# Mutations in a nanobody designed against ribosome-binding factor A

The target was ribosome-binding factor A from the Terrabacteria group.

Target sequence: MKPKQAEIAVARTLTAAIAELKDPRVPLIVTVERVQISPDLTQAKVFVSSLGEVAPLLEALQHARGHLQREVARALNLRRTPVLEFLEAGQSPFA

Starting nanobody, numbered sequentially along the chain: QVQLVESGGGSVQAGGSLRLSCAASGSTSLILVMGWYRQAPGKQRELVAAIKRVGITEYADFVKGRFTISRDNAKNTVYLQMNSLKPEDTAVYYCKAKGLPVDPSRIQADYWGQGTQVTVSS

Computed backbone of the complex, before any changes:
């Protein structure tokens, strides 16, 4: 699987998985804006936004990180679970 | 593709009730969130209520317990029960769905209904 295809697949998997979280810190509308994945598929930066405050969302995603990582590994049929880092969209140093 | 069809709009006196329905068809397994927005003349479209597939709901502050959103998963239909209606509730009410697009190269899709008019007279 090529890195760009993996980034889209991770983004789609996380969009669905985040929507199913019951943590009240997860707003109803969460957008996975983009994913940047390492060439060896072991690490992924996940850029998210919401209509509300992003800080509670990031805390909830960090709390659910193990679950979300397992969902990604299962969906992409990966031997190793990629490490996910959740970031606010639009805070890239290159913006 | 997802199509949304609203029904249940109309005219009612203040204090009355209406029940809106939004039936989804097409690729409904891709829908993650459904809800209602409204737009009064000269105002911005605003969220009224929404419900996740997992049953979690959110309401705008102006609802104050007067409206209830619910979901019938077997029918792919969401309902908005509107009680104690006020003239301020007069607007076009739009159903919205958010989910995954059928195109696997895309990440998100929004779908909107055509809207149904709600008119509340004093």
């Amino acid at each position: 699987m090529k890195p760009k295809q993996a980034e889209i697949a991770v983004a789609r998997t996380l969009t669905a998985a985040i929507a199913e979280l019951k943590d009240p810190r997860v707003p109803l509308i969460v957008t996975v804006e983009r994913v940047q994945i390492s060439p060896d598929l072991t690490q992924a930066k996940v850029f998210v936004s919401s209509l509300g405050e992003v800080a509670p969302l990031l805390e909830a995603l960090q709390h659910a990180r193990g679950h979300l990582q397992r969902e990604v590994a299962r969906a992409l049929n990966l031997r190793r679970t990629p490490v996910l880092e959740f970031l606010e969209a639009g805070q890239s140093p290159f913006a | 593709q997802v199509q949304l069809v609203e029904s249940g709009g109309g005219s009612v006196q203040a204090g009355g009730s209406l029940r809106l329905s939004c039936a989804a068809s097409g690729s409904t397994s891709l829908i993650l969130v459904m809800g209602w927005y409204r737009q009064a003349p000269g105002k911005q479209r605003e969220l009224v209520a929404a419900i996740k597939r997992v049953g979690i709901t959110e309401y705008a502050d102006f609802v104050k317990g007067r409206f209830t959103i619910s979901r019938d998963n077997a029918k792919n239909t969401v309902y908005l029960q509107m009680n104690s209606l006020k003239p301020e509730d007069t607007a076009v009410y739009y159903c919205k769905a958010k989910g995954l697009p059928v195109d696997p190269s895309r990440i998100q899709a929004d779908y909107w209904g055509q809207g149904t008019q709600v008119t509340v007279s004093s």

All structures, and every gain, loss or neutral effect described here, were computed rather than measured.

## 1. Lys98Phe

Lys98Phe, in CDR3, was predicted to stabilize the complex greatly. Lysine had packed against target Ile29 alone, whereas phenylalanine lay against both Ile29 and Thr15. A broad, uncharged ring probably suited the largely nonpolar surface between this target loop and helix. The candidate became the running best.

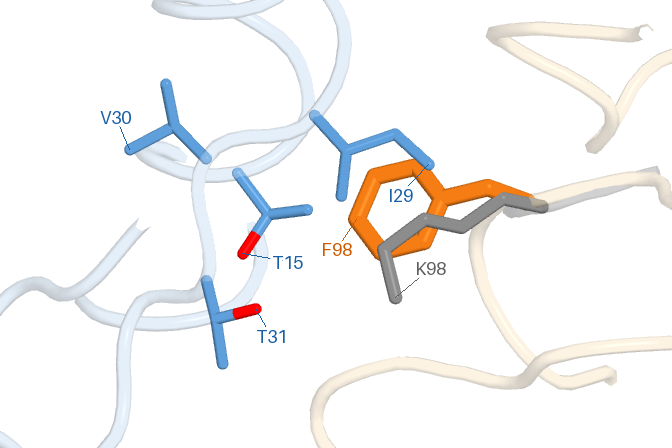
Lys98Phe, with the old side chain in gray, the new one in orange, and target Thr15, Ile29, Val30 and Thr31 in blue. The close-ups each come from a single predicted structure, whose polar contacts are dashed; the discussion ignores those that don't recur across predictions.

## 2. Glu58Asp + Arg106Ala + Ile107Val

Glu58Asp + Arg106Ala + Ile107Val ranked lower than the running best and was dropped. The shortened residues, one in CDR2 and two in CDR3, kept their respective contacts with target Leu28, Arg12 and Ala11. Looser packing was possible, but the contacts did not explain the decline.

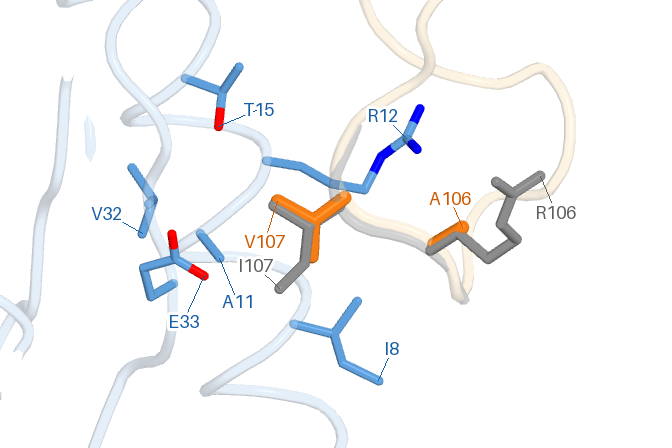
Ile107Val and Arg106Ala, with target residues including Ala11 and Arg12.

## 3. Leu32Ser + Pro101Leu + Ile107Leu

A large destabilization was predicted for Leu32Ser + Pro101Leu + Ile107Leu. In the running best, CDR1 Leu32 rested on target Thr15, Ala16 and Ala19, while CDR3 Pro101 and Ile107 met target Arg12 and Ala11. The candidate could not be placed reliably on the target, and no single mutation could be blamed.

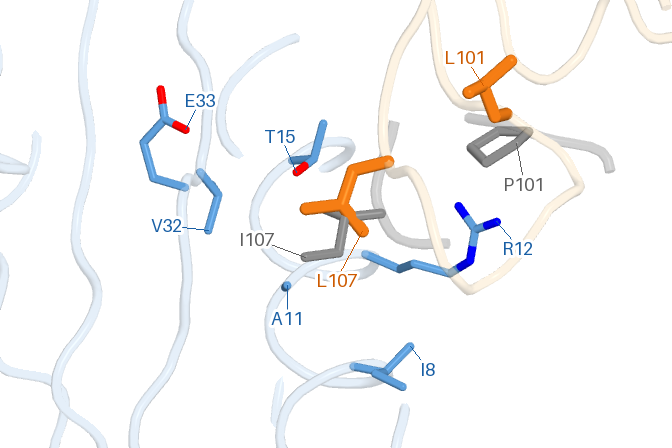
Ile107Leu and Pro101Leu, with target residues including Ala11, Arg12 and Thr15.

## 4. Phe98Tyr

Phe98Tyr left the ranking essentially unchanged. Tyrosine still packed on target Ile29, but exchanged the Thr15 contact for a hydrogen bond to the backbone of target Val30. Gain and loss may have balanced, and phenylalanine was retained.

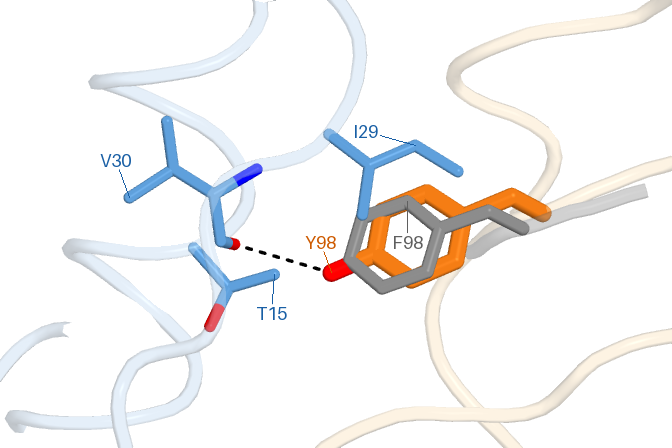
Phe98Tyr beside target Thr15, Ile29 and Val30.

## 5. Leu100Tyr

The CDR3 mutation Leu100Tyr ranked far lower and was discarded. Leucine had lain against Arg12 and Thr15 of the target helix, whereas tyrosine gave no dependable model of the complex. Its longer, rigid side chain may not have fitted so close to the helix.

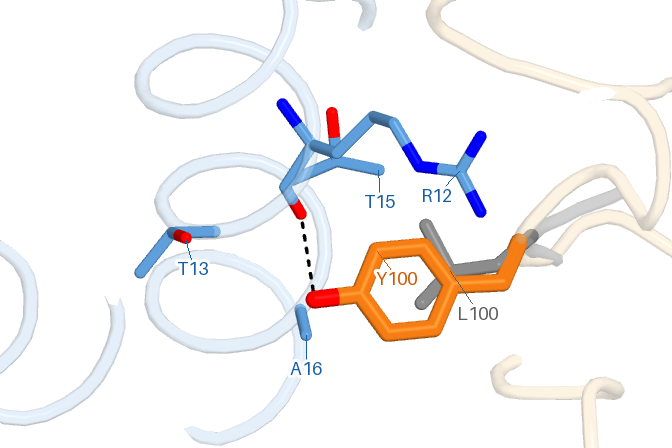
Leu100Tyr with target Arg12, Thr13, Thr15 and Ala16.

## 6. Ile56Leu

Ile56Leu, in CDR2, was predicted to be neutral. Both isomers packed on target Lys22, presumably along its hydrocarbon stem. Binder Val54 also gained contact with that lysine, while binder Ala50 lost touch with target Leu28. Isoleucine stayed.

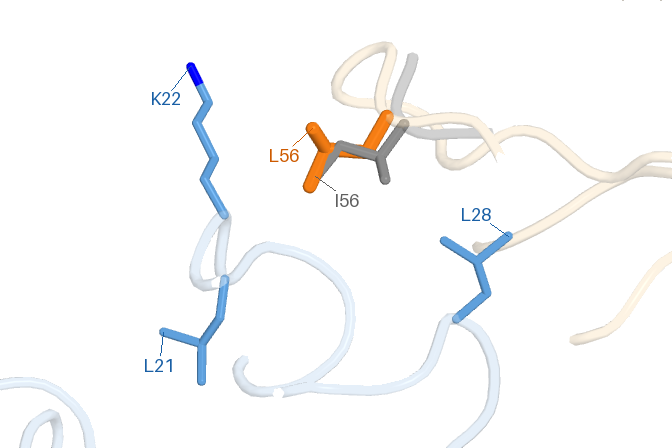
Ile56Leu with target Leu21, Lys22 and Leu28.

## 7. Leu32Asp

Leu32Asp was predicted to destabilize the complex severely and was rejected. Leucine's packing on target Thr15, Ala16 and Ala19 gave way to an uncertain binding mode. This methyl-rich patch probably offered little compensation for burying a charge.

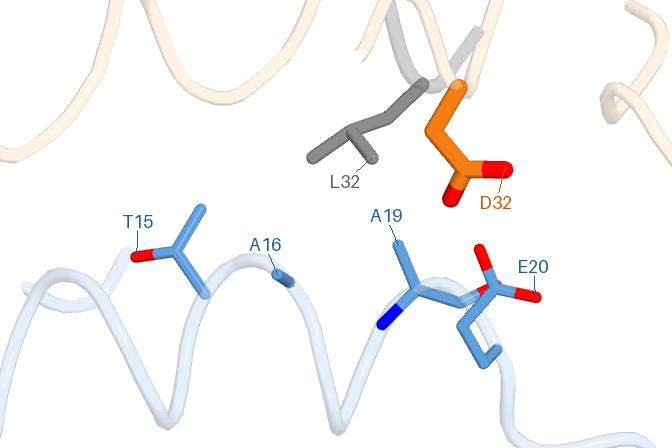
Leu32Asp laid onto the earlier design's pose, with target Thr15, Ala16, Ala19 and Glu20.

## 8. Phe98Leu

With Phe98Leu, the candidate ranked far below the running best. Leucine lost target Thr15 and only grazed Ile29. Since tyrosine had been tolerated, the position appeared to need the reach and flat face of a ring more than hydrophobicity alone. Phenylalanine was kept.

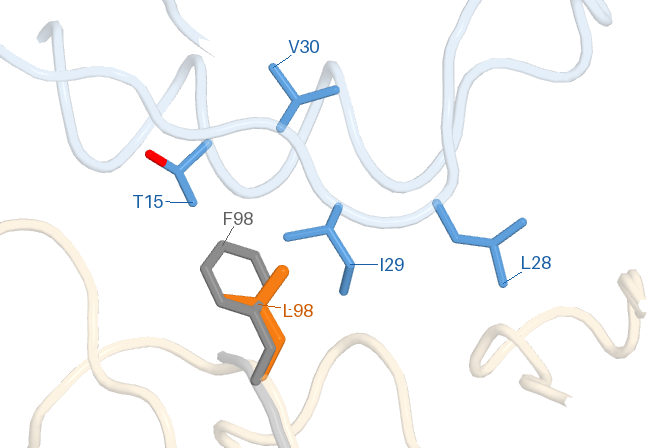
Phe98Leu with target Thr15, Leu28, Ile29 and Val30.

## 9. Val33Ala

Val33Ala, in CDR1, ranked lower and was not adopted. Alanine still reached target Leu28, but with two fewer carbons it probably covered that hydrophobic side chain less completely.

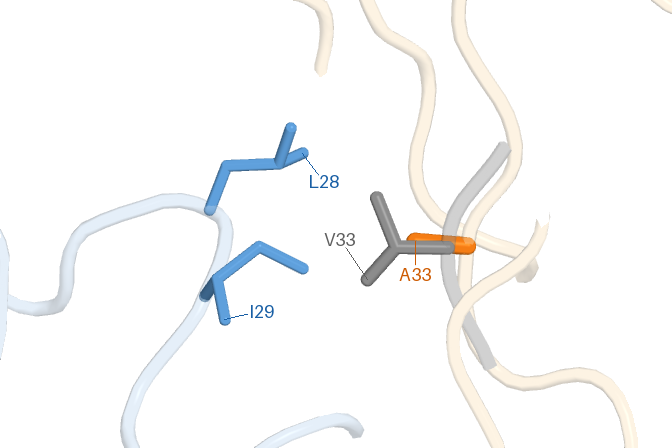
Val33Ala beside target Leu28 and Ile29.

## 10. Arg106Trp

Arg106Trp was predicted to stabilize the complex and entered the running best. The backbone hydrogen bond from this position to target Arg12 persisted, while binder Gln108 traded packing on target Thr31 for a hydrogen bond to Thr15. Tryptophan added no contact of its own, so the benefit may have come from a shift in CDR3 or from removing a positive charge near the target arginine.

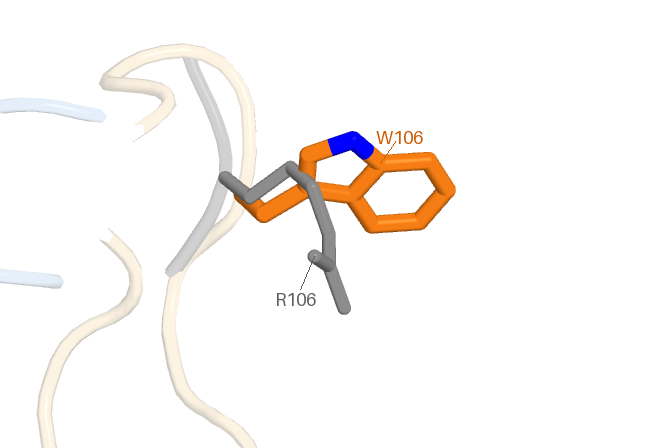
Arg106Trp, with no target residue near enough to be drawn.

## 11. Leu32Thr

Leu32Thr ranked far lower, so leucine remained. The packing on target Thr15, Ala16 and Ala19 could no longer be modelled with confidence. Because threonine is neutral, charge alone seemed unlikely to explain the aspartate result: both residues probably lacked leucine's nonpolar reach.

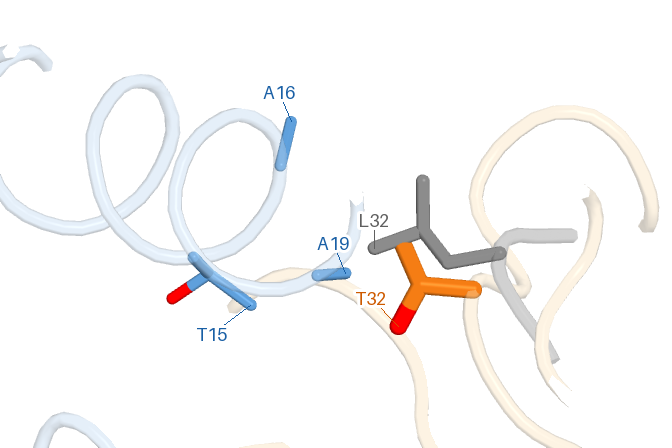
Leu32Thr with target Thr15, Ala16 and Ala19.

## 12. Leu32Ile + Phe98Ser + Asp103Tyr

Together, Leu32Ile + Phe98Ser + Asp103Tyr were predicted to destabilize the complex greatly, and none was kept. They reshaped the side chain facing target Ala16 and Ala19, removed the ring spanning Thr15 and Ile29, and replaced a residue whose backbone bonded to target Arg12. No trustworthy pose emerged. Losing the ring was a plausible cause, although the three effects were not separated.

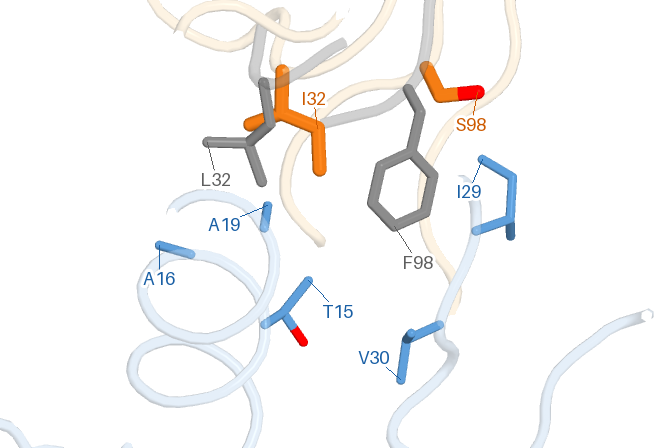
Leu32Ile and Phe98Ser with target Thr15, Ala16, Ala19, Ile29 and Val30.

## 13. Pro101Ala

Pro101Ala ranked higher and was carried forward. Alanine preserved the backbone hydrogen bond to target Arg12. Binder Ile107 gained packing on that arginine, while binder Asp103 lost its backbone bond to it. Releasing proline's constraint may have let CDR3 settle more favorably against the helix.

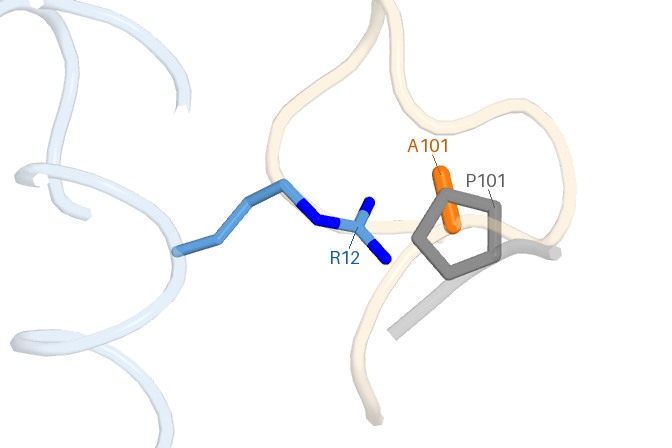
Pro101Ala beside target Arg12.

## 14. Val102Pro

No appreciable change in stability was predicted for Val102Pro. Neither residue made lasting contact with the target, and CDR3 apparently accommodated proline here without benefit. The running best kept valine.

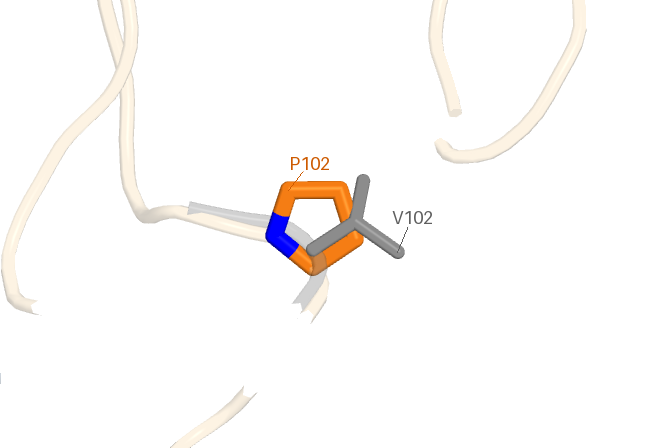
Val102Pro, with no target residue within drawing range.

## 15. Glu58Ile

Glu58Ile ranked level with the running best and was set aside. Isoleucine packed on target Leu28 as glutamate had, and binder Lys52 gained a hydrogen bond to the backbone of target Ala19. The negative charge therefore seemed dispensable, although a hydrophobic replacement was not in itself an advantage.

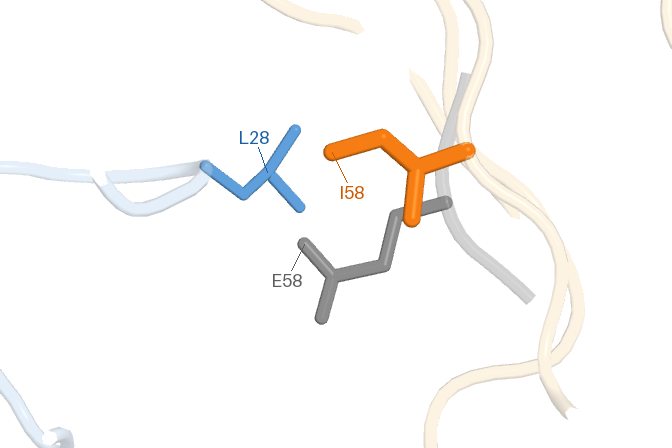
Glu58Ile beside target Leu28.

## 16. Val54Ile + Glu58Tyr + Lys96His

Val54Ile + Glu58Tyr + Lys96His was predicted to stabilize the complex and became the running best. In CDR2, Ile54 maintained the packing on target Glu20, and Tyr58 kept target Leu28 while adding a hydrogen bond to the backbone of Val26. In CDR3, His96 merely brushed target Ile29, as lysine had. Tyrosine's pairing of a ring with a hydroxyl offered a possible explanation, but no candidate isolated it.

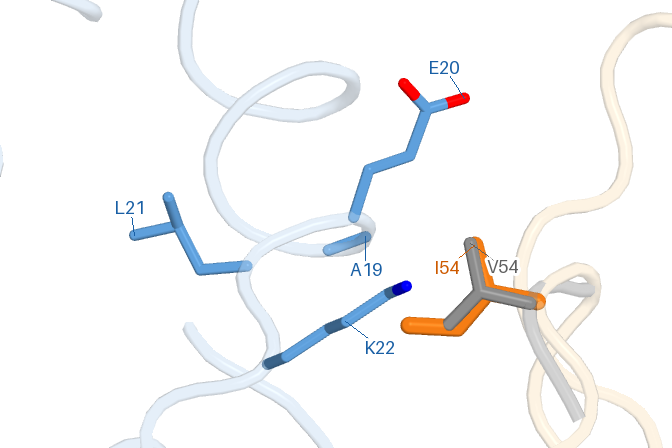
Val54Ile with target Ala19, Glu20, Leu21 and Lys22.

## 17. Lys52Phe

Lys52Phe, in CDR2, ranked far lower and was rejected. Lysine had packed against target Leu28, whereas phenylalanine left the nanobody's placement uncertain. A rigid ring may have crowded a space suited to a slender, flexible chain, and it could not donate hydrogen bonds to the target backbone as this lysine had in some earlier models.

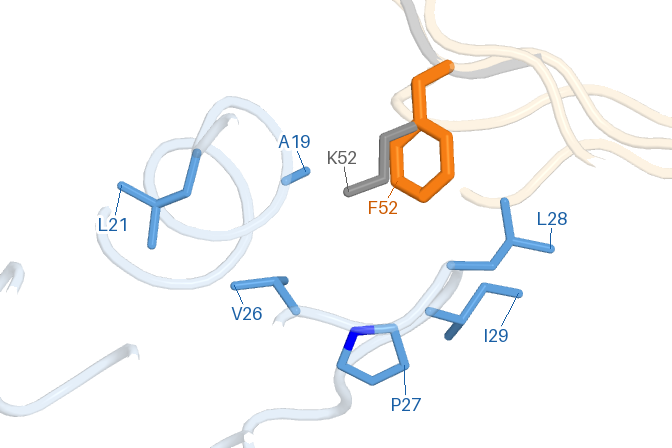
Lys52Phe laid onto the earlier design's pose, with target residues including Ala19, Leu21 and Leu28.

## 18. Trp106Ser

The predicted effect of Trp106Ser was neutral, and tryptophan stayed. Serine kept the backbone hydrogen bond to target Arg12, and binder Asp103 regained its own. That so small a residue matched tryptophan suggested that the earlier gain owed more to removing arginine than to adding a ring. Alanine had been tried here only alongside other mutations, so it did not test this idea.

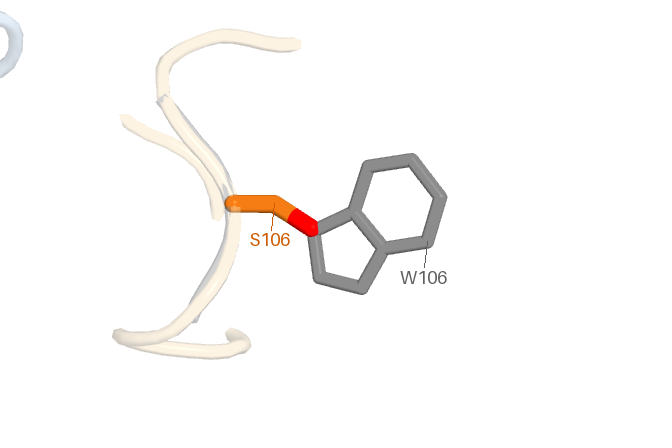
Trp106Ser, with no target residue close enough to appear.

## The resulting design and the target's preferences

Candidate 16 was the best overall. It carried Val54Ile + Glu58Tyr + Lys96His + Lys98Phe + Pro101Ala + Arg106Trp, ranked far higher than the starting nanobody, and had a confidently predicted interface.

Final sequence: QVQLVESGGGSVQAGGSLRLSCAASGSTSLILVMGWYRQAPGKQRELVAAIKRIGITYYADFVKGRFTISRDNAKNTVYLQMNSLKPEDTAVYYCHAFGLAVDPSWIQADYWGQGTQVTVSS

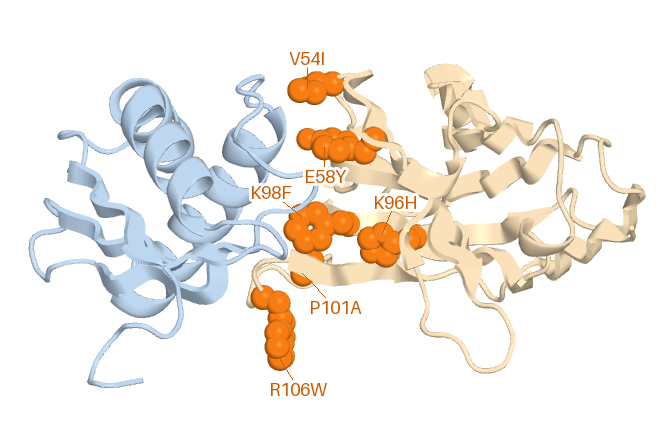
The whole final complex, with the target in pale blue, the binder in pale orange, and side chains that differ from the start as orange spheres.

The modelled interface rested on a target helix and the loop that followed it. On the helix, the predictions favored binder Leu32 over target Thr15, Ala16 and Ala19, and binder Leu100 against target Arg12 and Thr15. They also favored an aromatic ring at binder position 98, where phenylalanine linked the helix to target Ile29. CDR3 held target Arg12 partly through its backbone, with alanine preferred to proline at 101 and uncharged tryptophan or serine suiting 106.

On the loop, target Leu28 was surrounded by binder Val33, Leu47, Ala50, Lys52 and Tyr58, the last favored only as part of a combination. Nearby, binder Arg53 formed a salt bridge with target Glu20, although its importance went untested. Binder positions 56 and 102 tolerated the replacements tried.

The predictions thus favored closely fitted nonpolar packing, and argued against short polar residues at binder position 32, trimming the valine at 33, giving up the ring at 98, or introducing one at 52 or 100.